The target was the iron-sulfur cluster assembly accessory protein from Candidatus Methanollivieraceae.

Target sequence: MVTVTNRAADEIKKILEEEGKEDRLLRIYLAEVDYNGPRYALKLEKGISEDDVKVERNGIGVVFERSLEIELKESQIDYIDDSCGSGFAVRDQNVGGCGYNCGSCGRC

Starting minibinder: SEEELPPLSKEILLRMKRQMFRIFRENGYPQYFYYWIYDDDDPYFYFKQLYRAFRKFMRFMRAQGRPLSPAARRLYRQMRRYYRIYLRRRRRR

The two are predicted to dock like this:
Amino acid sequence: MVTVTNRAADEIKKILEEEGKEDRLLRIYLAEVDYNGPRYALKLEKGISEDDVKVERNGIGVVFERSLEIELKESQIDYIDDSCGSGFAVRDQNVGGCGYNCGSCGRC
Amino acid sequence: SEEELPPLSKEILLRMKRQMFRIFRENGYPQYFYYWIYDDDDPYFYFKQLYRAFRKFMRFMRAQGRPLSPAARRLYRQMRRYYRIYLRRRRRR
């Protein structure tokens, strides 16, 4: 099932509080589909419908369309903030292997 | 200034993001695959995240004693114009 790391949850809570948006949910949605496959993105959401699945992860309400549940089953939302950059990362843990990990940054 | 600054939009944000990542690559700044959280009702929510990422890049360059390229300076000036608008919209108490 989709997960949210402690770092991601803390950062999301922080920026929602700073902007006065503490009542928002985090939606994962299909932004684009091309011949290379689906591309997911993140946005704020106010409410849900019957076509949505909502889960709570580390105090963050996460929402996505029911049709995406299988595709997102092994997805993880993380926040990276180190000398190599900052931002949210959405990973499919099924792709995990050492092929992509830490290779270009030198060191985390 | 270029007479009038267009209202911040998703298209402008995506262009800024592309410019920023090109600058990162040209300067050897490592990058992960990053998302930032968008708000359909408030593009400044996304902008603040993007601006923070660029300022972190600037600190990286300063720590190495390297000046910003002309492209990086131009992007920073553009971001600063939008940031001033963001600050005016936030009437903090």

All structures and changes in binding described here were computational predictions, and none was measured in the lab.

The first candidate, Y38M with F45Q, was predicted to bind far more weakly than the starting design and could not be placed reliably on the target. Binder Tyr38 had formed backbone hydrogen bonds with target Leu42 and Leu44, which methionine could in principle retain. Binder Phe45 had rested against target Ile15, Glu19, Lys21 and Leu44, so replacing its ring with a polar amide was the likelier cause.

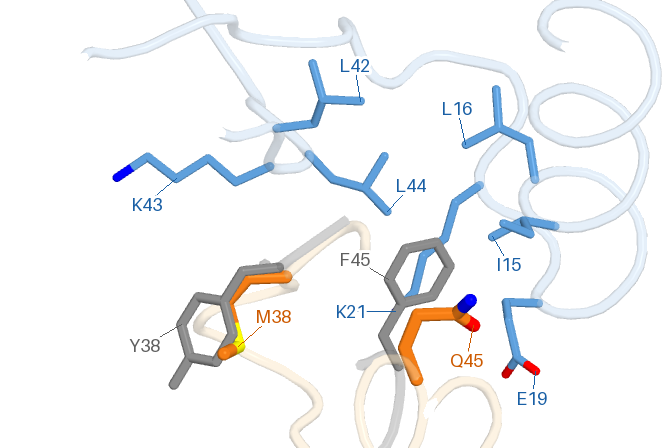
Swaps F45Q and Y38M near target Ile15, Leu42 and Leu44, with old side chains in gray, new ones in orange and target residues in blue. Only one of the repeated predictions is pictured each time, with dashes for its possible hydrogen bonds; only those that persist from model to model count as bonds in the text.

Combining F45Y, R52E and Y86K was predicted to be severely damaging, and no dependable complex emerged. The swaps added a hydroxyl at the largely nonpolar Phe45 site, reversed the charge that paired with target Glu11, and removed the tyrosine that hydrogen-bonded to target Glu19. Their effects could not be separated.

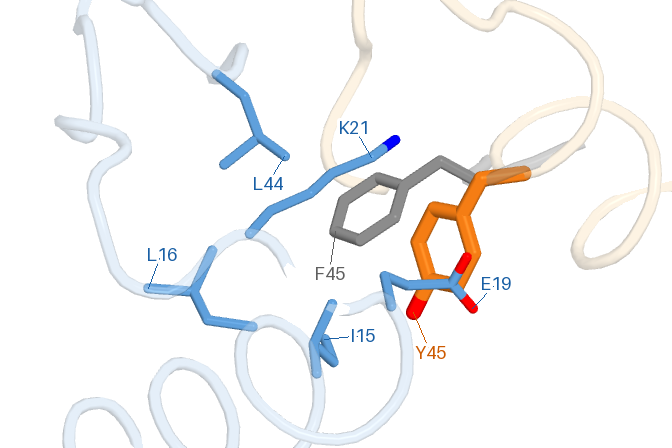
Swap F45Y beside target Ile15, Leu16, Glu19, Lys21 and Leu44.

Y38S with R52I was predicted to be tolerated, leaving binding about the same. Binder Ser38 kept the backbone hydrogen bonds to target Leu42 and Leu44, suggesting that the main chain mattered more here than the ring. Ile52 gave up the salt bridge to target Glu11, which appeared dispensable. The starting sequence remained the working design.

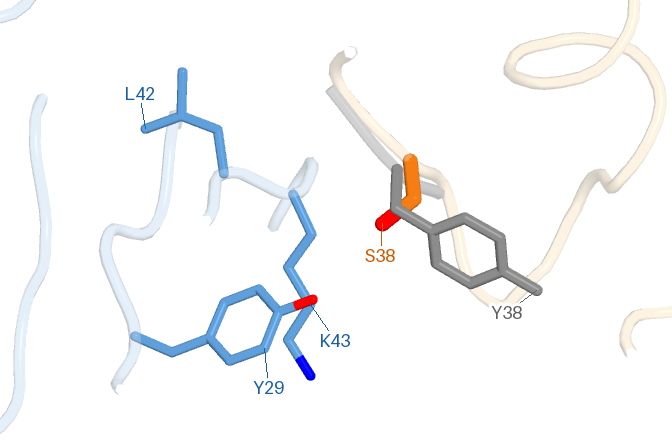
Swap Y38S with target Tyr29, Leu42 and Lys43.

The pairing of D41H and F45Q was expected to hurt binding greatly, and the binder's position became uncertain. Histidine removed the negative charge with which binder Asp41 had engaged target Lys46. F45Q had now behaved alike with different partners, pointing toward the loss of phenylalanine without isolating it.

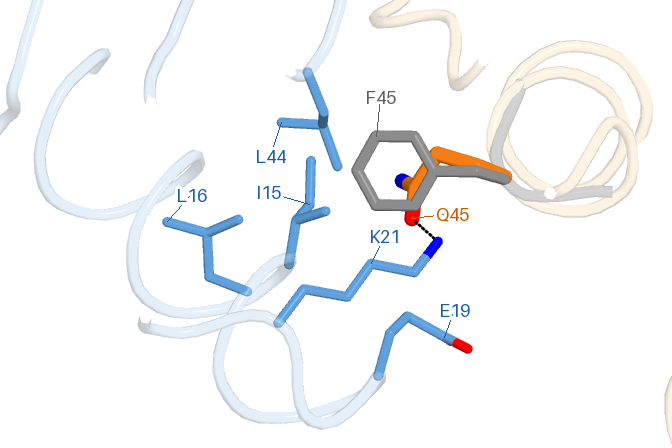
Swap F45Q among target Ile15, Leu16, Glu19, Lys21 and Leu44.

A candidate carrying W36Y, F45Y and Y86F was predicted to weaken binding sharply and yielded no trustworthy binding mode. Although every swap preserved an aromatic ring, together they shrank the side chain lying over target Gly87, added polarity near target Ile15 and Leu44, and deleted the hydroxyl that bonded to target Glu19. Aromatic character alone seemed insufficient.

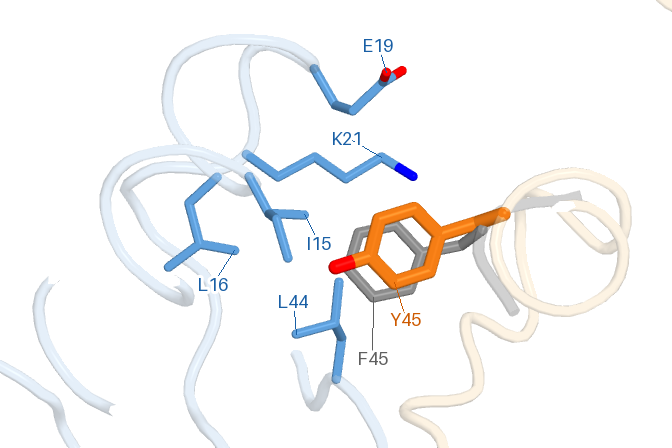
Swap F45Y and the surrounding target Ile15, Glu19 and Leu44.

With Y35Q, Y38F and Q49M, the binder was predicted to bind more weakly. Binder Tyr35 had contacted target Tyr40, Ala41, Phe88 and Val90 and shared a backbone hydrogen bond with Phe88, whereas glutamine only grazed this surface. The binder shifted, and Phe38 settled among hydrophobic target residues including Ile12, Leu26 and Phe88 but lost its backbone bonds. Met49 found no lasting partner. The new packing apparently did not compensate for the lost backbone pairing.

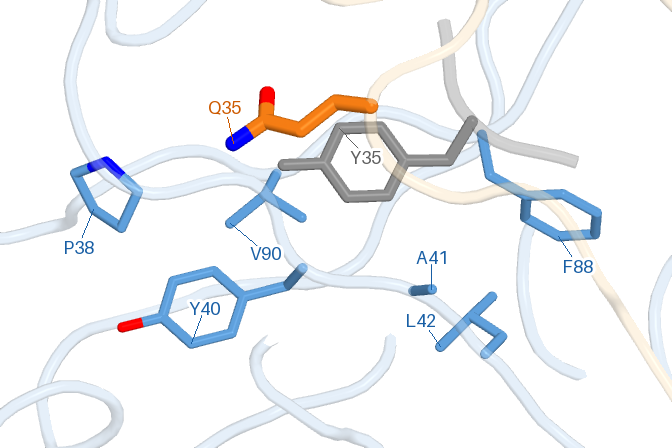
Swap Y35Q near target Tyr40, Ala41, Phe88 and Val90.

W36L and K56H together were expected to hurt binding. Binder Leu36 no longer covered target Gly87, whose lack of a side chain leaves room for a broad ring. Binder Lys56 had formed a salt bridge with target Asp81, bonded to the Asp82 backbone and touched Gly85, while the shorter, mostly neutral histidine held none of these. Either loss could have been responsible.

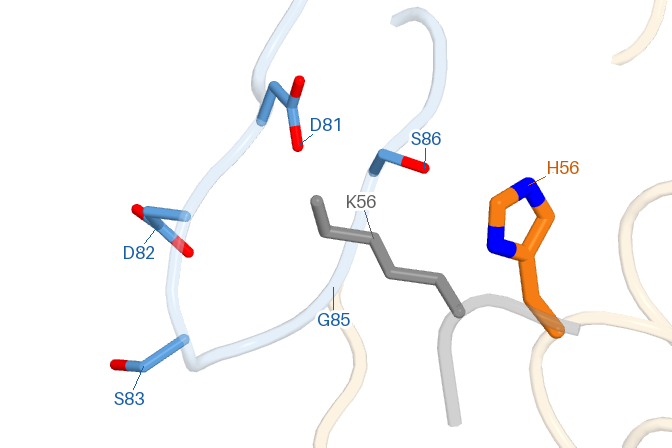
Swap K56H beside target Asp81, Asp82 and Gly85.

The candidate with F33K and Y35V was predicted to strengthen binding and became the working design. Binder Val35 retained the backbone hydrogen bond to target Phe88 and nestled against Leu42 and Phe88. Valine favors an extended backbone, which may have suited pairing with this target strand. Binder Lys33 replaced a marginal contact with a positive charge near target Arg39, so its contacts offered no explanation for the gain.

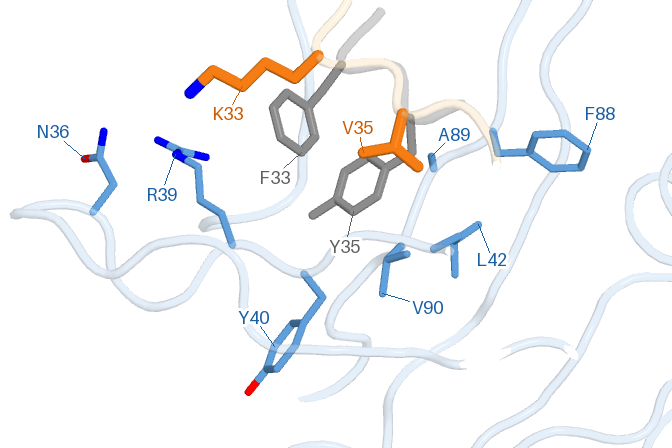
Swaps Y35V and F33K with target Arg39, Leu42 and Phe88.

F45A with R52I was predicted to be highly damaging. Of the target residues around binder Phe45, namely Ile15, Leu16, Glu19, Lys21 and Leu44, alanine reached only Glu19, and the salt bridge from binder Lys48 to Glu19 also disappeared. Ile52 made no persistent contact, but that swap had been tolerated earlier, which implicated the missing ring.

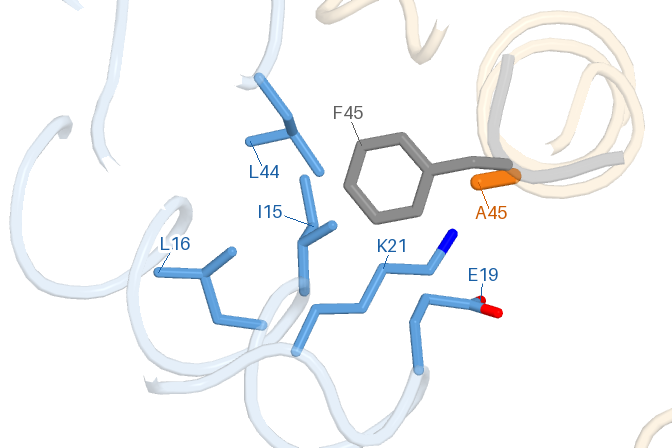
Swap F45A facing target Ile15, Leu16, Glu19, Lys21 and Leu44.

Y34F, A63R and R66I were jointly predicted to be advantageous, and all were carried forward. Binder Phe34 lay against target Ile80, Gly85, Ser86 and Gly87 just as tyrosine had, while binder positions 63 and 66 had no stable target contact before or after. Removing a hydroxyl may have suited the site beside Ile80, but the contacts did not account for the improvement.

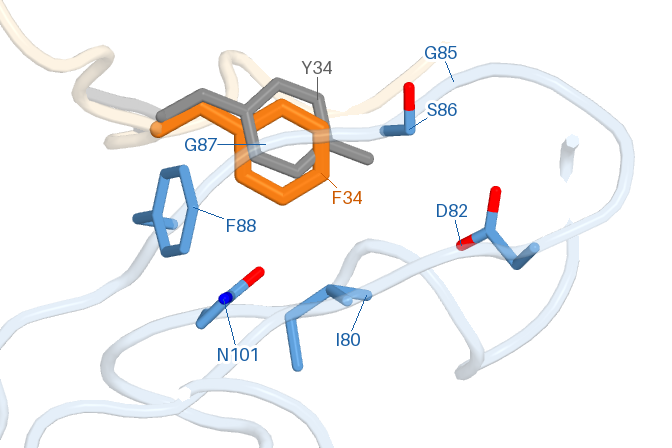
Swap Y34F against target Ile80, Gly85, Ser86 and Gly87.

Introducing V35Y and W36F was predicted to weaken binding. The restored binder Tyr35 kept its backbone bond to target Phe88 and spread onto Tyr40, Ala89 and Val90. Binder Phe36, however, lacked the ring NH of tryptophan, lost the hydrogen bond to the target Ser86 backbone and only skimmed Gly87. That loss may have outweighed the wider contact, or valine may simply have fitted better.

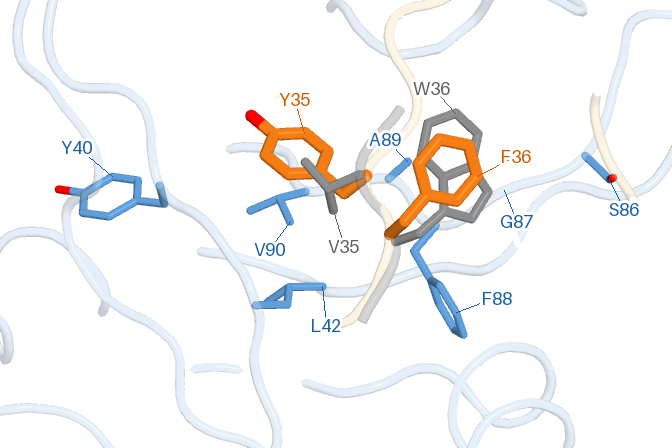
Swaps V35Y and W36F near target Leu42, Ser86, Gly87 and Phe88.

The candidate bearing Y32H and F34Y was predicted to bind more weakly. Binder Tyr32 had leaned on target Cys84 and Cys108, whereas the smaller histidine only brushed Cys84 and Asn101. Tyr34 had the same target neighbors as phenylalanine. The result was consistent with a preference for Phe34, although reduced contact at position 32 could equally explain it.

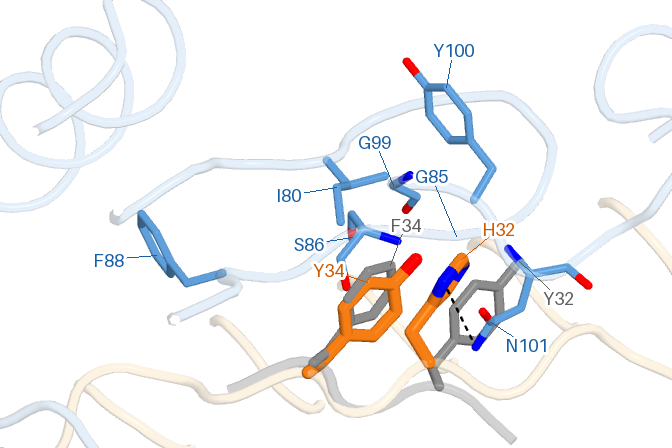
Swaps F34Y and Y32H with target Ile80, Gly85, Ser86 and Asn101.

A large loss of binding was predicted for Y29W, K33F and Q49H. Binder Trp29 traded contact with target Cys108 for contact and a hydrogen bond with Cys84, Phe33 made only slight contact with target Ile80, and His49 still met target Ile15. Elsewhere, binder Phe45 lost target Leu16, Asp42 lost its packing against target Lys21, and Arg52 lost its salt bridge to target Glu11. The effect appeared spread across the interface and could not be assigned to one swap.

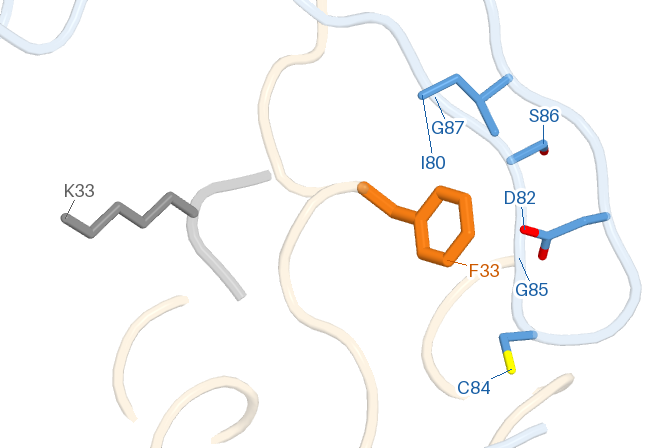
Swap K33F near target Ile80, Cys84 and Gly85, with the old binder laid onto the new pose.

P30G with A53S was expected to help binding, and both swaps entered the working design. Binder Ala53 had scarcely reached target Gly85 and Ser86, but serine sat against Ser86 and hydrogen-bonded to its backbone. Binder Arg52 also gained a salt bridge to target Asp81. Gly30 gave up only faint contacts and may have relaxed the binder loop. The new hydrogen bond was a plausible, though unisolated, source of the gain.

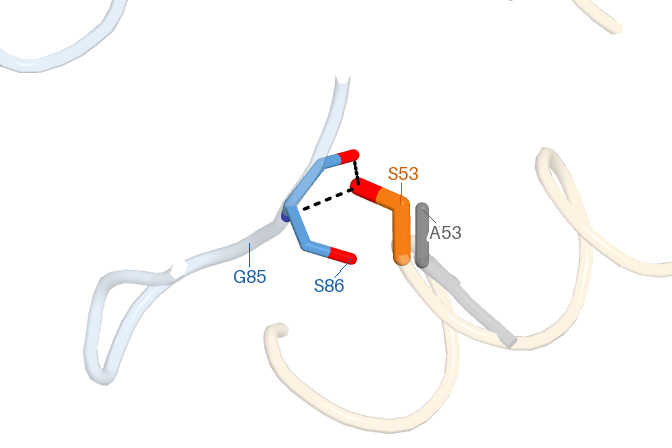
Swap A53S beside target Gly85 and Ser86.

Swapping in D39N and S53G was predicted to be damaging. Binder Asn39 stayed against target Leu44 but, being neutral, lost the salt bridges to Lys21 and Arg24. Binder Gly53 lost the hydrogen bond to target Ser86 and may have destabilized its own helix. Salt bridges from binder Asp42 to target Lys21 and from binder Arg52 to target Asp81 also vanished, so both swaps probably cost something.

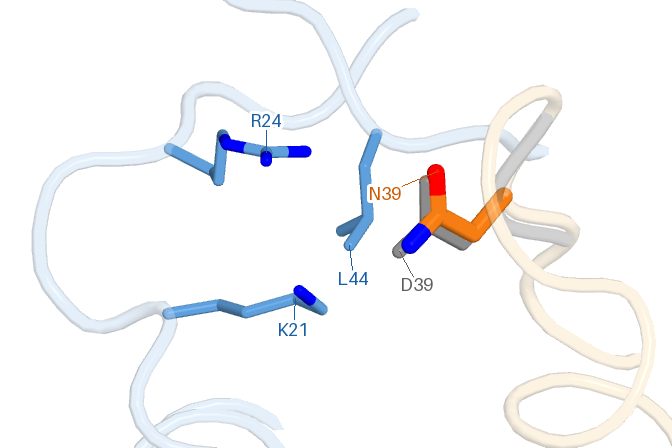
Swap D39N with target Lys21, Arg24 and Leu44.

K10E with Q31N was predicted to leave binding essentially unchanged and was not retained. Binder Lys10 had only grazed target Tyr29, and glutamate made no regular contact. Binder position 31 moved from glancing contacts with target Cys102 and Gly103 to one with Cys105. Both positions appeared peripheral.

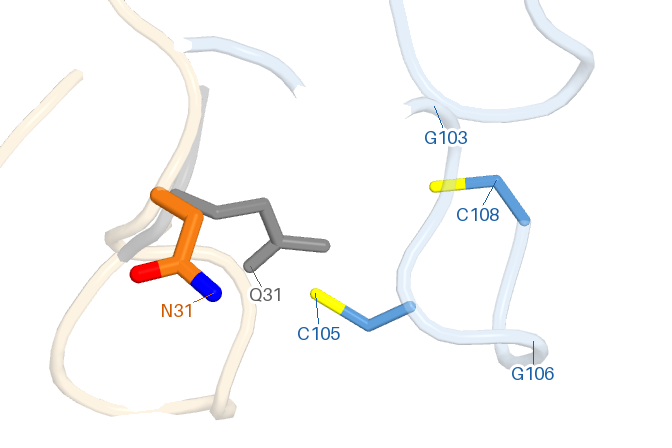
Swap Q31N near target Gly103, Cys105, Gly106 and Cys108.

The combination of F24Y, Q31N and F60H was predicted to be tolerated without a clear gain, so the working design stood. Binder Tyr24 added a hydrogen bond to the target Cys84 backbone, His60 preserved the contacts with target Ser83 and Cys84, and Asn31 remained loosely associated with the target's cysteine-rich tail. An added hydrogen bond thus did not guarantee tighter predicted binding.

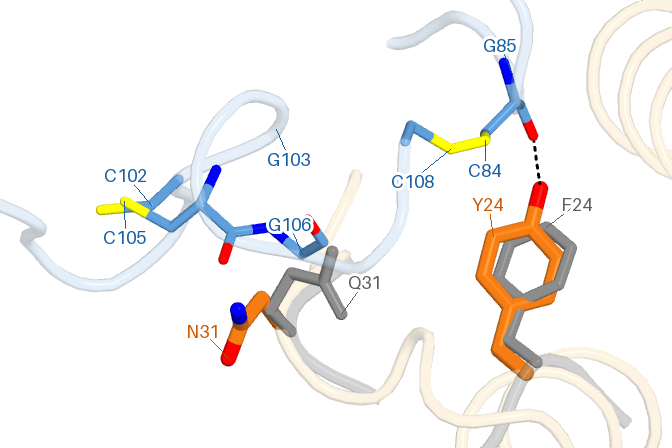
Swaps Q31N and F24Y with target Cys84, Cys102 and Cys105.

Y29E with I37D was predicted to weaken binding drastically, leaving no credible docked arrangement. Binder Tyr29 had touched target Cys84, and Ile37 had occupied a mostly hydrophobic site formed by target Leu26, Leu42, Lys43, Leu44 and Phe88. Burying a carboxylate there would be costly, making I37D the stronger suspect.

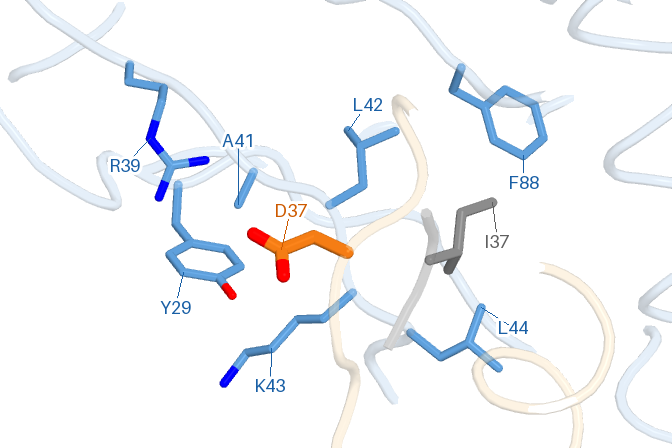
Swap I37D among target Leu42, Lys43, Leu44 and Phe88, with the variant laid onto the earlier design's pose.

The best design overall carried P30G, F33K, Y34F, Y35V, A53S, A63R and R66I. It had a confidently modelled interface and was predicted to bind far more tightly than the start.

Final sequence: SEEELPPLSKEILLRMKRQMFRIFRENGYGQYKFVWIYDDDDPYFYFKQLYRSFRKFMRFMRRQGIPLSPAARRLYRQMRRYYRIYLRRRRRR

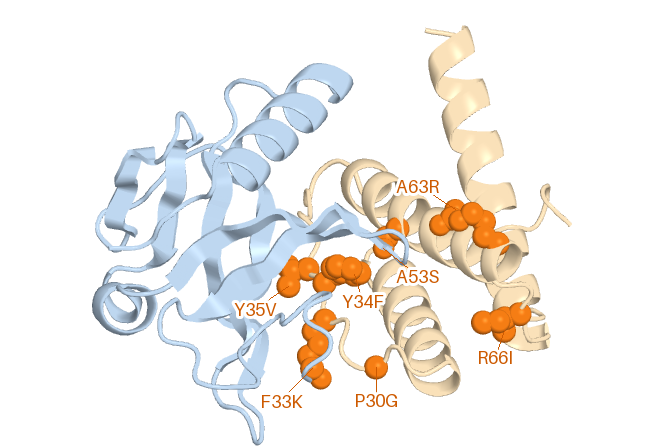
The final complex, with the target in pale blue, the binder in pale orange and side chains that differ from the start as orange spheres.

Taken together, the predictions favored a binder loop that paired through its backbone with target Phe88, Leu42 and Leu44 and filled the adjoining surfaces. The preferred residues were Phe34 beside target Ile80, a compact hydrophobic Val35, Trp36 over target Gly87, and Ile37 in the leucine-rich site. Position 38 accepted serine with its backbone bonds intact. On the binder's second helix, phenylalanine was favored at position 45, against target Ile15, Leu16 and Leu44, and every candidate that replaced it was predicted to bind far more weakly.

Around this core, the predictions favored acidic binder residues at positions 39 to 42 facing target Lys21, Arg24, Lys43 and Lys46, a long cationic Lys56 facing target Asp81, and a small hydrogen-bonding Ser53 at the target Ser86 backbone. They argued against charge at binder position 37, smaller or more polar side chains at 45, smaller ones at 36, and neutralizing the salt bridges at 39 and 56. Because swaps were always made in groups, each of these preferences remained an inference.